# Mutating a minibinder against a YbgC/FadM family thioesterase

The target is a YbgC/FadM family acyl-CoA thioesterase from Hyphomicrobiales, and its designed partner is a 66-residue minibinder.

Target sequence: MNPPPPEWPDLAGRLIPGGHLLPVRIYFEDTDFSGVVYHGSYIRFMERGRSDFVRLLGVGHAGLDAGDHGEPLAFAVHRIHIDFFRPARIDDLVEVTTMVKAVTGARLVLNQTVTRGGERLTDADVTIVLVNRDGRARRIPDSVRETLHAAAVAAGVAEDGPREPG

Starting binder sequence: MTKKEQWELFKKVLKENGLNGVTIKFGENAEESKEGGRRLTLTFDPSDPNLIEKFFKAERKFIESL

Co-folded model of the target and the binder:
């Protein structure tokens, strides 16, 4: 009896305590002619990491846009502060690690690093706000905030305390 | 071309591609880089939803012009 070959796994990477891990193979399209990765390529890898992270947590883009948590909303990147230490190159396997750094009533701050074999290539702090369809900033809905807060607790950047009764 | 010259040229490319909604601060001396690492802070105007994509296109064009 010959079992069928396994189907391809989900492309989503995986959750880790307080964050997410996404493997990325470097292709020519990511690099200049010398095989060195463009700065913009890292920003795209980070965007994929964030998208997969929030989707796996159940607060992904499609549900927010559909209004599953109230008013239709979208995550918008307000600021990226990124340090480039060493370049990635063609054919490298890199890992994007996304960790919750802070959650407030209106902002999500993520730390995102790109590593190769444990060596840090970039380190970024990404500040994210929620906007409605008019582009106006909104507070994080309570259900979304609770999900992100649980991730922040798992990351060691928030306390898991009792909630005050109504 | 020096890093300062590259940076000024990149800013010009951004202006030529209509990327006025991106604020870029270039810094040096990422503490962990022995080669004098590069630090960028990018702030995006949320009223233009295509700024990140436009930034990627402009950066690629800039690098290809070096």
């Amino acid at each position: 009896m010959n079992p069928p070959p396994p189907e391809w796994p989900d492309l989503a990477g995986r959750l880790i305590p307080g964050g997410h891990l996404l493997p990325v193979r470097i292709y020519f399209e990511d690099t200049d002619f010398s095989g060195v990765v463009y700065h913009g390529s890292y920003i795209r890898f980070m965007e994929r990491g964030r998208s997969d992270f929030v989707r796996l947590l159940g607060v992904g883009h499609a549900g927010l846009d559909a209004g599953d948590h109230g008013e239709p909303l979208a995550f918008a990147v307000h600021r990226i502060h990124i340090d480039f230490f060493r370049p990635a190159r063609i054919d490298d396997l890199v890992e994007v690690t996304t960790m919750v750094k802070a959650v407030t009533g209106a902002r999500l701050v993520l730390n995102q690093t790109v590593t190769r074999g444990g060596e840090r290539l970039t380190d970024a702090d990404v500040t994210i706000v929620l906007v409605n369809r008019d582009g106006r900033a909104r507070r994080i809905p309570d259900s979304v905030r609770e999900t992100l807060h649980a991730a922040a607790v798992a990351a060691g950047v928030a306390e898991d305390g009792p909630r005050e009764p109504g | 071309m020096t890093k300062k010259e590259q940076w000024e040229l990149f800013k010009k490319v951004l202006k030529e591609n209509g990327l006025n909604g991106v604020t870029i601060k270039f810094g040096e001396n990422a503490e962990e880089s022995k080669e004098g690492g590069r630090r960028l802070t990018l702030t995006f105007d949320p009223s233009d939803p295509n700024l990140i994509e436009k930034f990627f296109k402009a950066e690629r064009k800039f690098i290809e012009s070096l």

The site includes a target strand running from Val77 to Phe84, followed by a loop bearing Phe85, Arg86, Pro87 and Arg89. Nearby lies a surface of helix and loop formed by target Glu29, Asp32, Val36, Tyr38, His39, Gly40, Ile43 and Arg44.

Nothing here is measured at the bench: all structures and changes in binding are a model's predictions. Each candidate is built from and compared with the incumbent, the best design so far.

## Candidate 1: T43M

Binder Thr43, on the fourth strand, only grazes target His78 and Arg79. Methionine is predicted to leave binding about the same, so the starting design remains the incumbent. The longer side chain rests against both residues, apparently to little advantage.

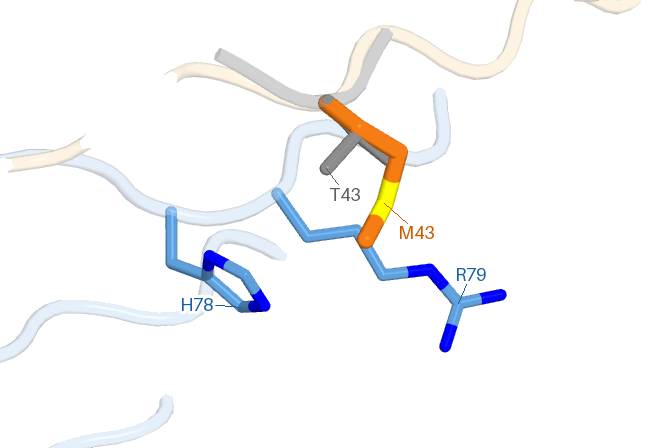
T43M beside target His78 and Arg79, with the old side chain gray, the new one orange and target residues blue. The close-ups each come from a single predicted structure, whose polar contacts are dashed; some don't hold up in repeat predictions, and the text doesn't count them.

## Candidate 2: R39K and L40Y

Binder Arg39, in a loop, hydrogen-bonds to target His81 and forms a salt bridge with Asp83. Its neighbor Leu40, on the fourth strand, pairs with the backbone of target Ile82 and leans on Phe84.

Predicted binding holds steady, and neither mutation is kept. Lys39 touches target Asp83 without arginine's polar bonds, while Tyr40 both contacts target Phe84 and pairs with its backbone. The mutations may each be neutral, or they may offset one another.

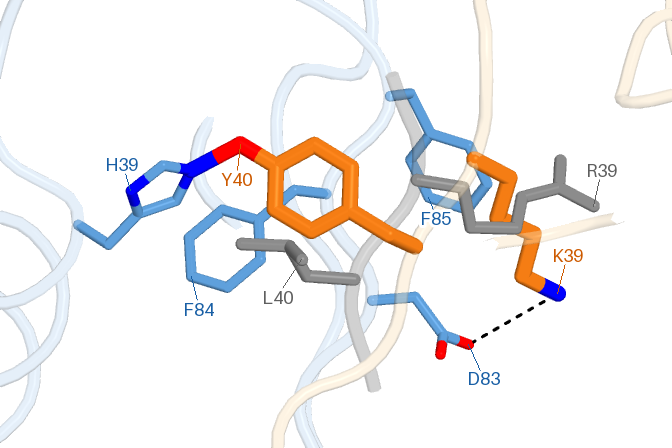
R39K and L40Y near target His39, Asp83, Phe84 and Phe85, with the old binder overlaid on the new pose.

## Candidate 3: R38K

On the binder's third strand, Arg38 makes a backbone hydrogen bond with target Phe84. The model sees little difference in binding with lysine, and the incumbent stands. The bond persists, as is reasonable for an interaction that uses no side-chain atoms.

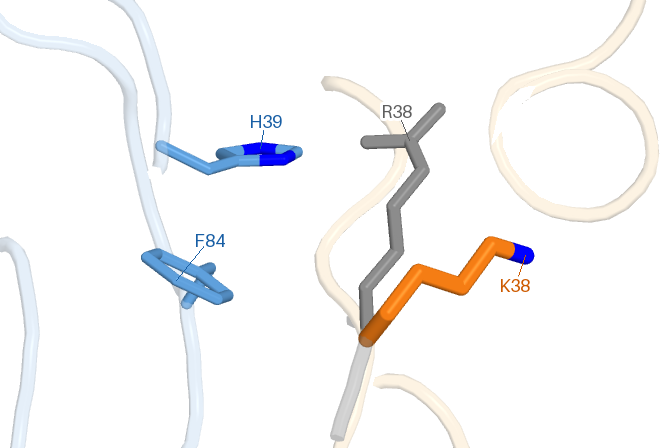
R38K with target His39 and Phe84.

## Candidate 4: L42M

Binder Leu42, on the fourth strand, pairs with the backbone of target Ile80. Binding is expected to stay level, so methionine is not adopted. Met42 keeps the pairing and adds packing against Ile80, but binder Phe55 loses touch with target Ile43, which may cancel any benefit.

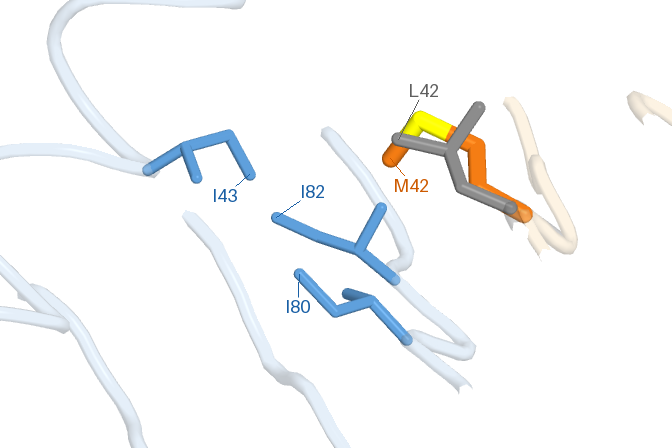
L42M among target Ile43, Ile80 and Ile82.

## Candidate 5: G37F

Binder Gly37, on the third strand, has only faint contact with target Phe84. Phenylalanine is predicted to boost binding, and this candidate becomes the incumbent.

The ring settles among target Val36, His39, Phe85 and Pro87, probably burying surface that glycine cannot cover. The binder also moves, changing its strand register, or which residues pair across the interface: its Leu40 now bonds to the backbone of target Phe84 instead of Ile82. Both effects may contribute.

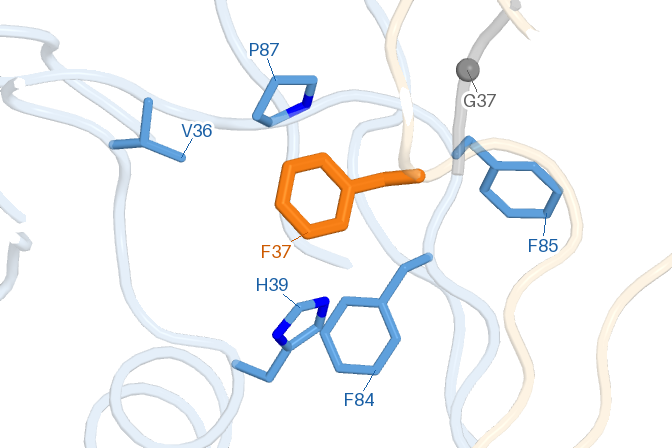
G37F amid target Val36, His39, Phe84, Phe85 and Pro87, with the old binder overlaid on the new pose.

## Candidate 6: F37Y

Tyrosine adds a hydroxyl to binder Phe37, the ring lying against target Val36, His39, Phe85 and Pro87. The addition is predicted to diminish binding, so phenylalanine stays. Tyr37 hydrogen-bonds to target His39 but gives up the packing, which suggests that a polar tip fits poorly in this largely nonpolar patch.

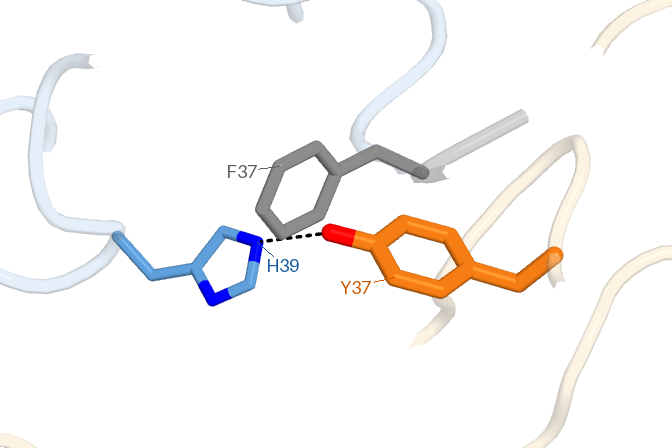
F37Y beside target His39, with the old binder overlaid on the new pose.

## Candidate 7: E59T

Binder Glu59, on the second helix, rests against target Tyr38 and His39. It hydrogen-bonds to the side chain of that histidine and to the backbone of target His39 and Gly40.

Threonine is predicted to diminish binding sharply and is discarded. The model cannot place this candidate reliably, so its contacts are unknown. A short, neutral side chain probably cannot replace the bonds made by glutamate's carboxylate.

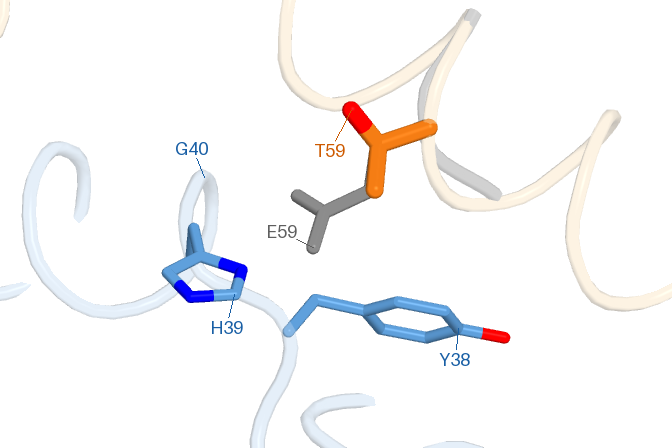
E59T near target Tyr38, His39 and Gly40, with the candidate overlaid on the earlier design's pose.

## Candidate 8: W7N

From the binder's first helix, Trp7 leans on target His39. With asparagine, predicted binding diminishes, and tryptophan is retained. Asn7 makes no lasting target contact, and the binder shifts so that its Leu40 also leaves target His39. The large indole ring may help hold this arrangement together.

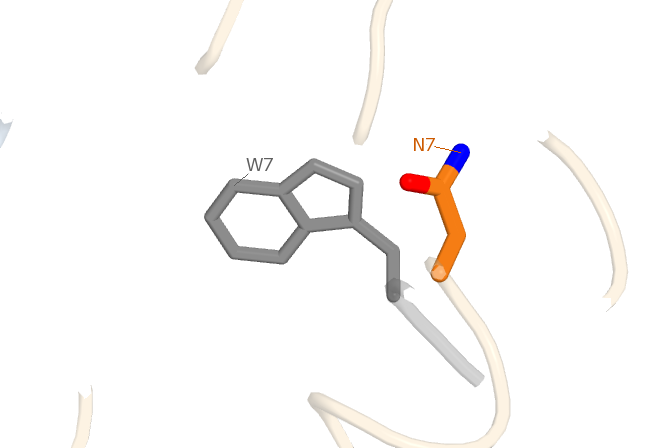
W7N with the old binder overlaid on the new pose and no target residue near enough to draw.

## Candidate 9: F44W and E64Y

Binder Phe44, on the fourth strand, contacts target Ile43 and Ile80 and pairs with the latter's backbone. Binder Glu64, on the second helix, just brushes target Tyr38.

Together the mutations make no appreciable difference to computed binding, and neither goes forward. In a repositioned binder, Trp44 lies against target Val77 and Ile80 and pairs with His78, while Tyr64 scarcely reaches target Glu29. Another large aromatic seems tolerable at position 44, though it is not tested alone.

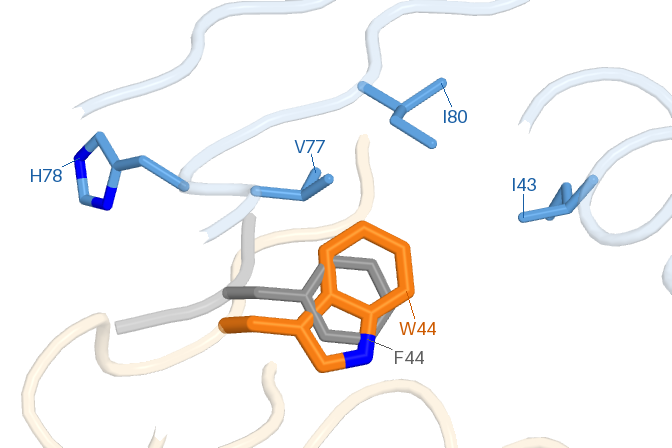
F44W among target Ile43, Val77, His78 and Ile80, with the old binder overlaid on the new pose.

## Candidate 10: E64R

This mutation reverses the charge of binder Glu64, which has only a glancing contact with target Tyr38. Predicted binding is essentially unchanged, as is the choice of incumbent. Arg64 finds no stable partner on the target, consistent with a peripheral position.

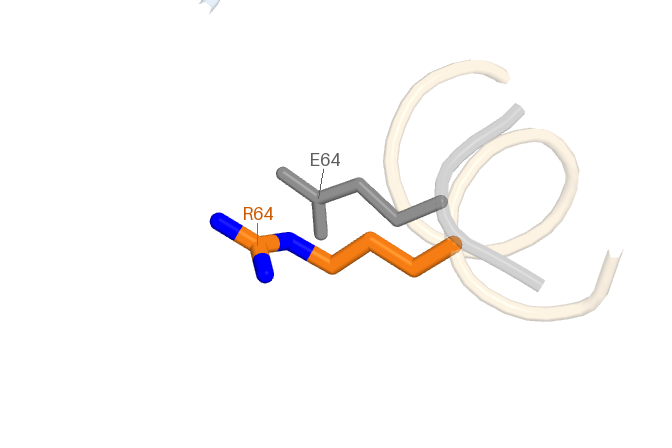
E64R with the old binder overlaid on the new pose and no target residue within drawing range.

## Candidate 11: E35R

Binder Glu35 sits in a loop against target Arg86 and Pro87. Arginine here is predicted to diminish binding and is not kept. Arg35 holds no consistent target contact, the binder moves, and its Phe37 parts from target Pro87. Repulsion from the arginines of this target loop is a plausible cause.

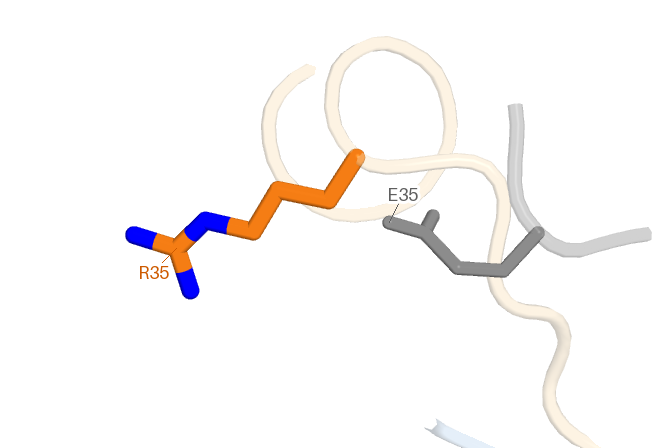
E35R with the old binder overlaid on the new pose and no target residue close enough to show.

## Candidate 12: F44M

A flexible chain replaces the ring of binder Phe44, which lies against target Ile43 and Ile80. Binding is predicted to diminish greatly, and the incumbent holds.

Met44 contacts target Val77 and Ile80 and pairs with His78 as the strand returns to its starting register. Trp44 makes similar contacts without a net penalty, so the loss of aromatic bulk is a likelier explanation than the slippage alone.

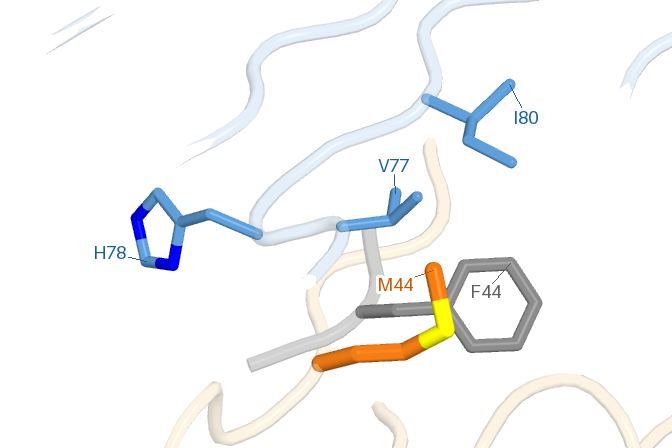
F44M with target Val77, His78 and Ile80, the old binder overlaid on the new pose.

## Candidate 13: R39P

In the incumbent, the binder's loop residue Arg39 has lost its starting polar bonds and merely skims target Phe84. The model predicts that proline boosts binding, so R39P joins G37F in a new incumbent.

Pro39 itself makes only slight contact with target Phe84 and Phe85. However, binder Glu35 gains packing on target Val36 and a salt bridge with Arg89, and binder Arg38 meets target Phe85. Proline restricts the backbone and may thereby position its neighbors.

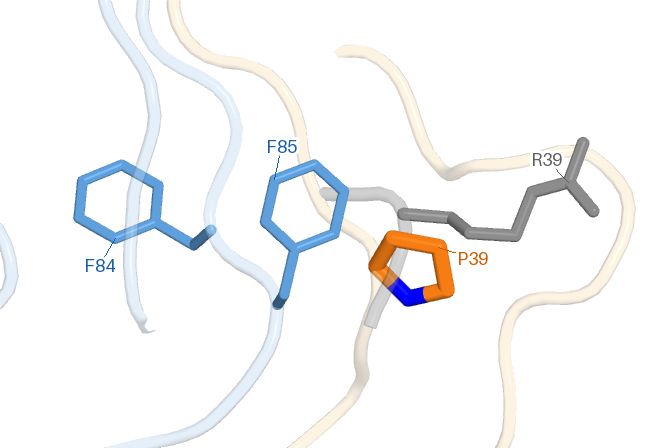
R39P next to target Phe84 and Phe85.

## Candidate 14: W7V

Binder Trp7, still against target His39, becomes a small hydrophobic residue. Predicted binding diminishes steeply, and the mutation is dropped. Val7 has no persistent target contact, and binder Glu35 loses its packing on target Val36. Since both asparagine and valine fall short, tryptophan's reach and broad face probably matter more than hydrophobicity alone.

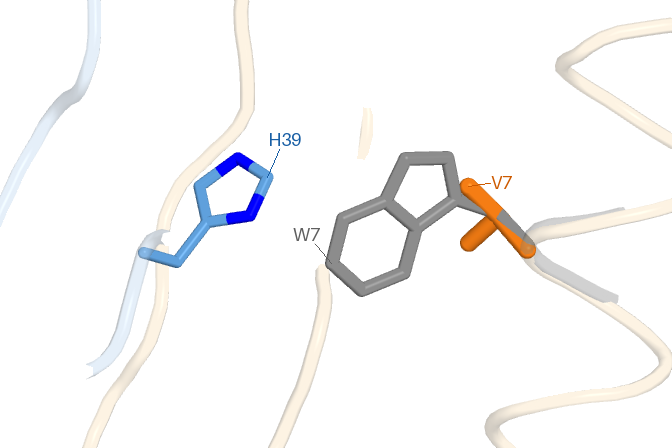
W7V with target His39.

## Candidate 15: P46L and F56I

Binder Pro46, in the loop after the fourth strand, lightly touches target Val77, His78 and Arg79. Binder Phe56, on the second helix, covers target Tyr38, Gly40, Ser41 and Arg44.

The pair is predicted to boost binding, and both mutations enter the incumbent. Leu46 nestles against target Val77 and His78 and makes a backbone hydrogen bond with the latter, while Ile56 keeps contact with target Gly40 and Arg44. Unlike proline, leucine has a backbone NH to donate, which may extend the strand pairing. Neither mutation is tested alone, so the credit cannot be assigned.

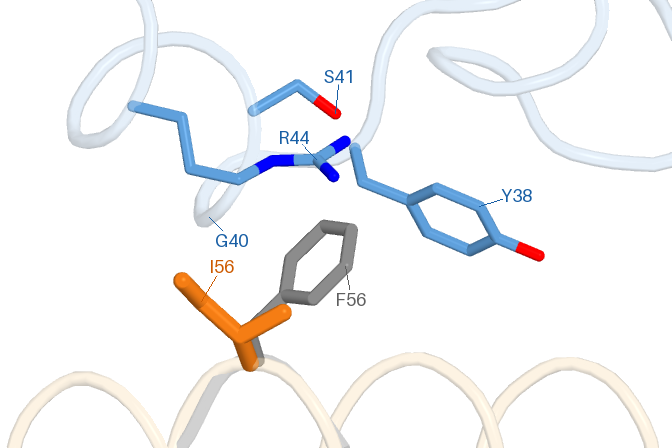
F56I with target Tyr38, Gly40, Ser41 and Arg44.

## Candidate 16: F44V

Valine, a residue common in strands, replaces binder Phe44 at its contact with target Ile43 and Ile80. This is predicted to diminish binding severely, so phenylalanine remains. Val44 preserves the backbone bond to target Ile80 but packs against neither isoleucine, suggesting that strand pairing needs the support of a large side chain here.

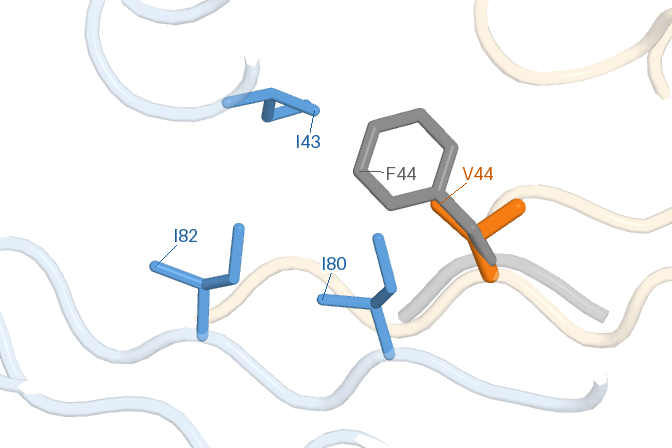
F44V among target Ile43, Ile80 and Ile82.

## Candidate 17: P39L and E59I

Binder Pro39 sits at the fringe of target Phe84 and Phe85, while binder Glu59 touches target Tyr38 and hydrogen-bonds to His39 and Gly40. Modelled binding is greatly diminished, and both mutations are set aside.

Leu39 stays marginal, Ile59 touches target His39 without hydrogen bonds, and binder Glu35 loses its salt bridge to target Arg89. Losing the carboxylate probably matters, given E59T, but a looser loop may contribute too.

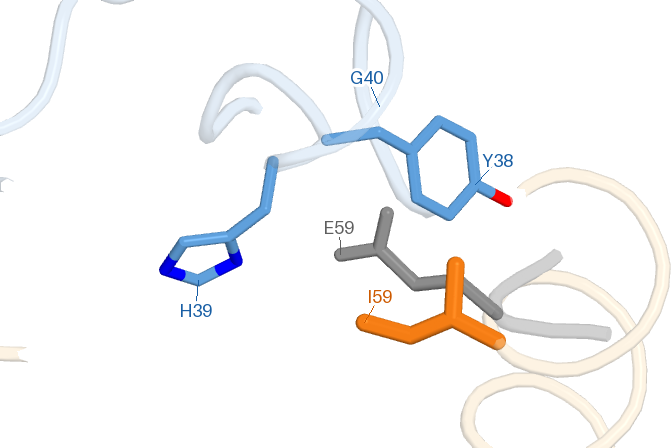
E59I beside target Tyr38, His39 and Gly40.

## Candidate 18: E59R

A long, positive side chain replaces binder Glu59, the hydrogen-bond partner of target His39 and Gly40. Arginine is predicted to diminish binding, leaving the incumbent in place. Arg59 keeps no regular target contact, probably because its side chain donates hydrogen bonds where acceptors are needed. The contacts do not explain why the penalty is milder than threonine's.

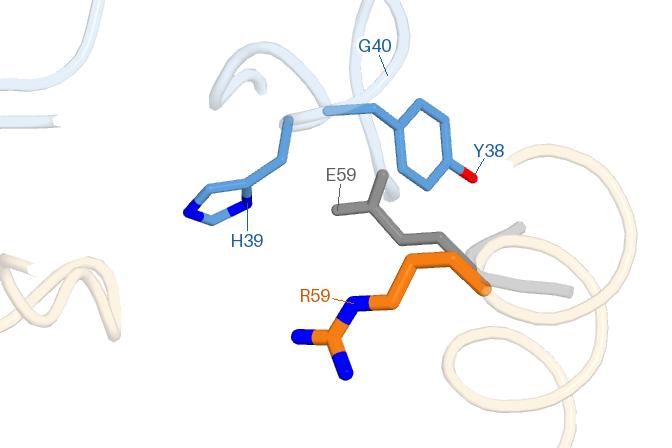
E59R near target Tyr38, His39 and Gly40.

## The final design

Candidate 15 is the best overall. It carries G37F, R39P, P46L and F56I, which together are predicted to boost binding greatly over the start, and its interface is modelled with confidence.

Final binder sequence: MTKKEQWELFKKVLKENGLNGVTIKFGENAEESKEGFRPLTLTFDLSDPNLIEKFIKAERKFIESL

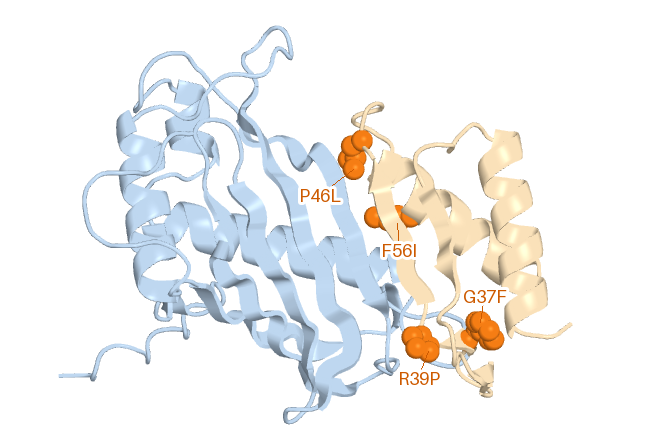
The final complex, with the target pale blue, the binder pale orange and side chains that differ from the start as orange spheres.

## What this target wants from a binder

The predictions favor a binder whose backbone pairs along the target strand, here through binder Leu40, Leu42, Phe44 and Leu46 opposite target Phe84, Ile82, Ile80 and His78. They also favor a large aromatic at binder position 44 against target Ile43 and Ile80, tryptophan at 7 against target His39, and glutamate at 59 to hydrogen-bond with target His39 and Gly40.

Near the target's arginine-bearing loop, the model prefers glutamate at binder position 35, phenylalanine at 37 and proline at 39, although Phe37 shows no firm target contact in the final complex. Leucine at 46 and isoleucine at 56 are favored as a pair. The mutations tried at binder positions 38, 42, 43 and 64 matter little.

The predictions argue against small side chains at binder position 7, methionine or valine at 44, tyrosine at 37, arginine at 35, and every tested replacement of Glu59.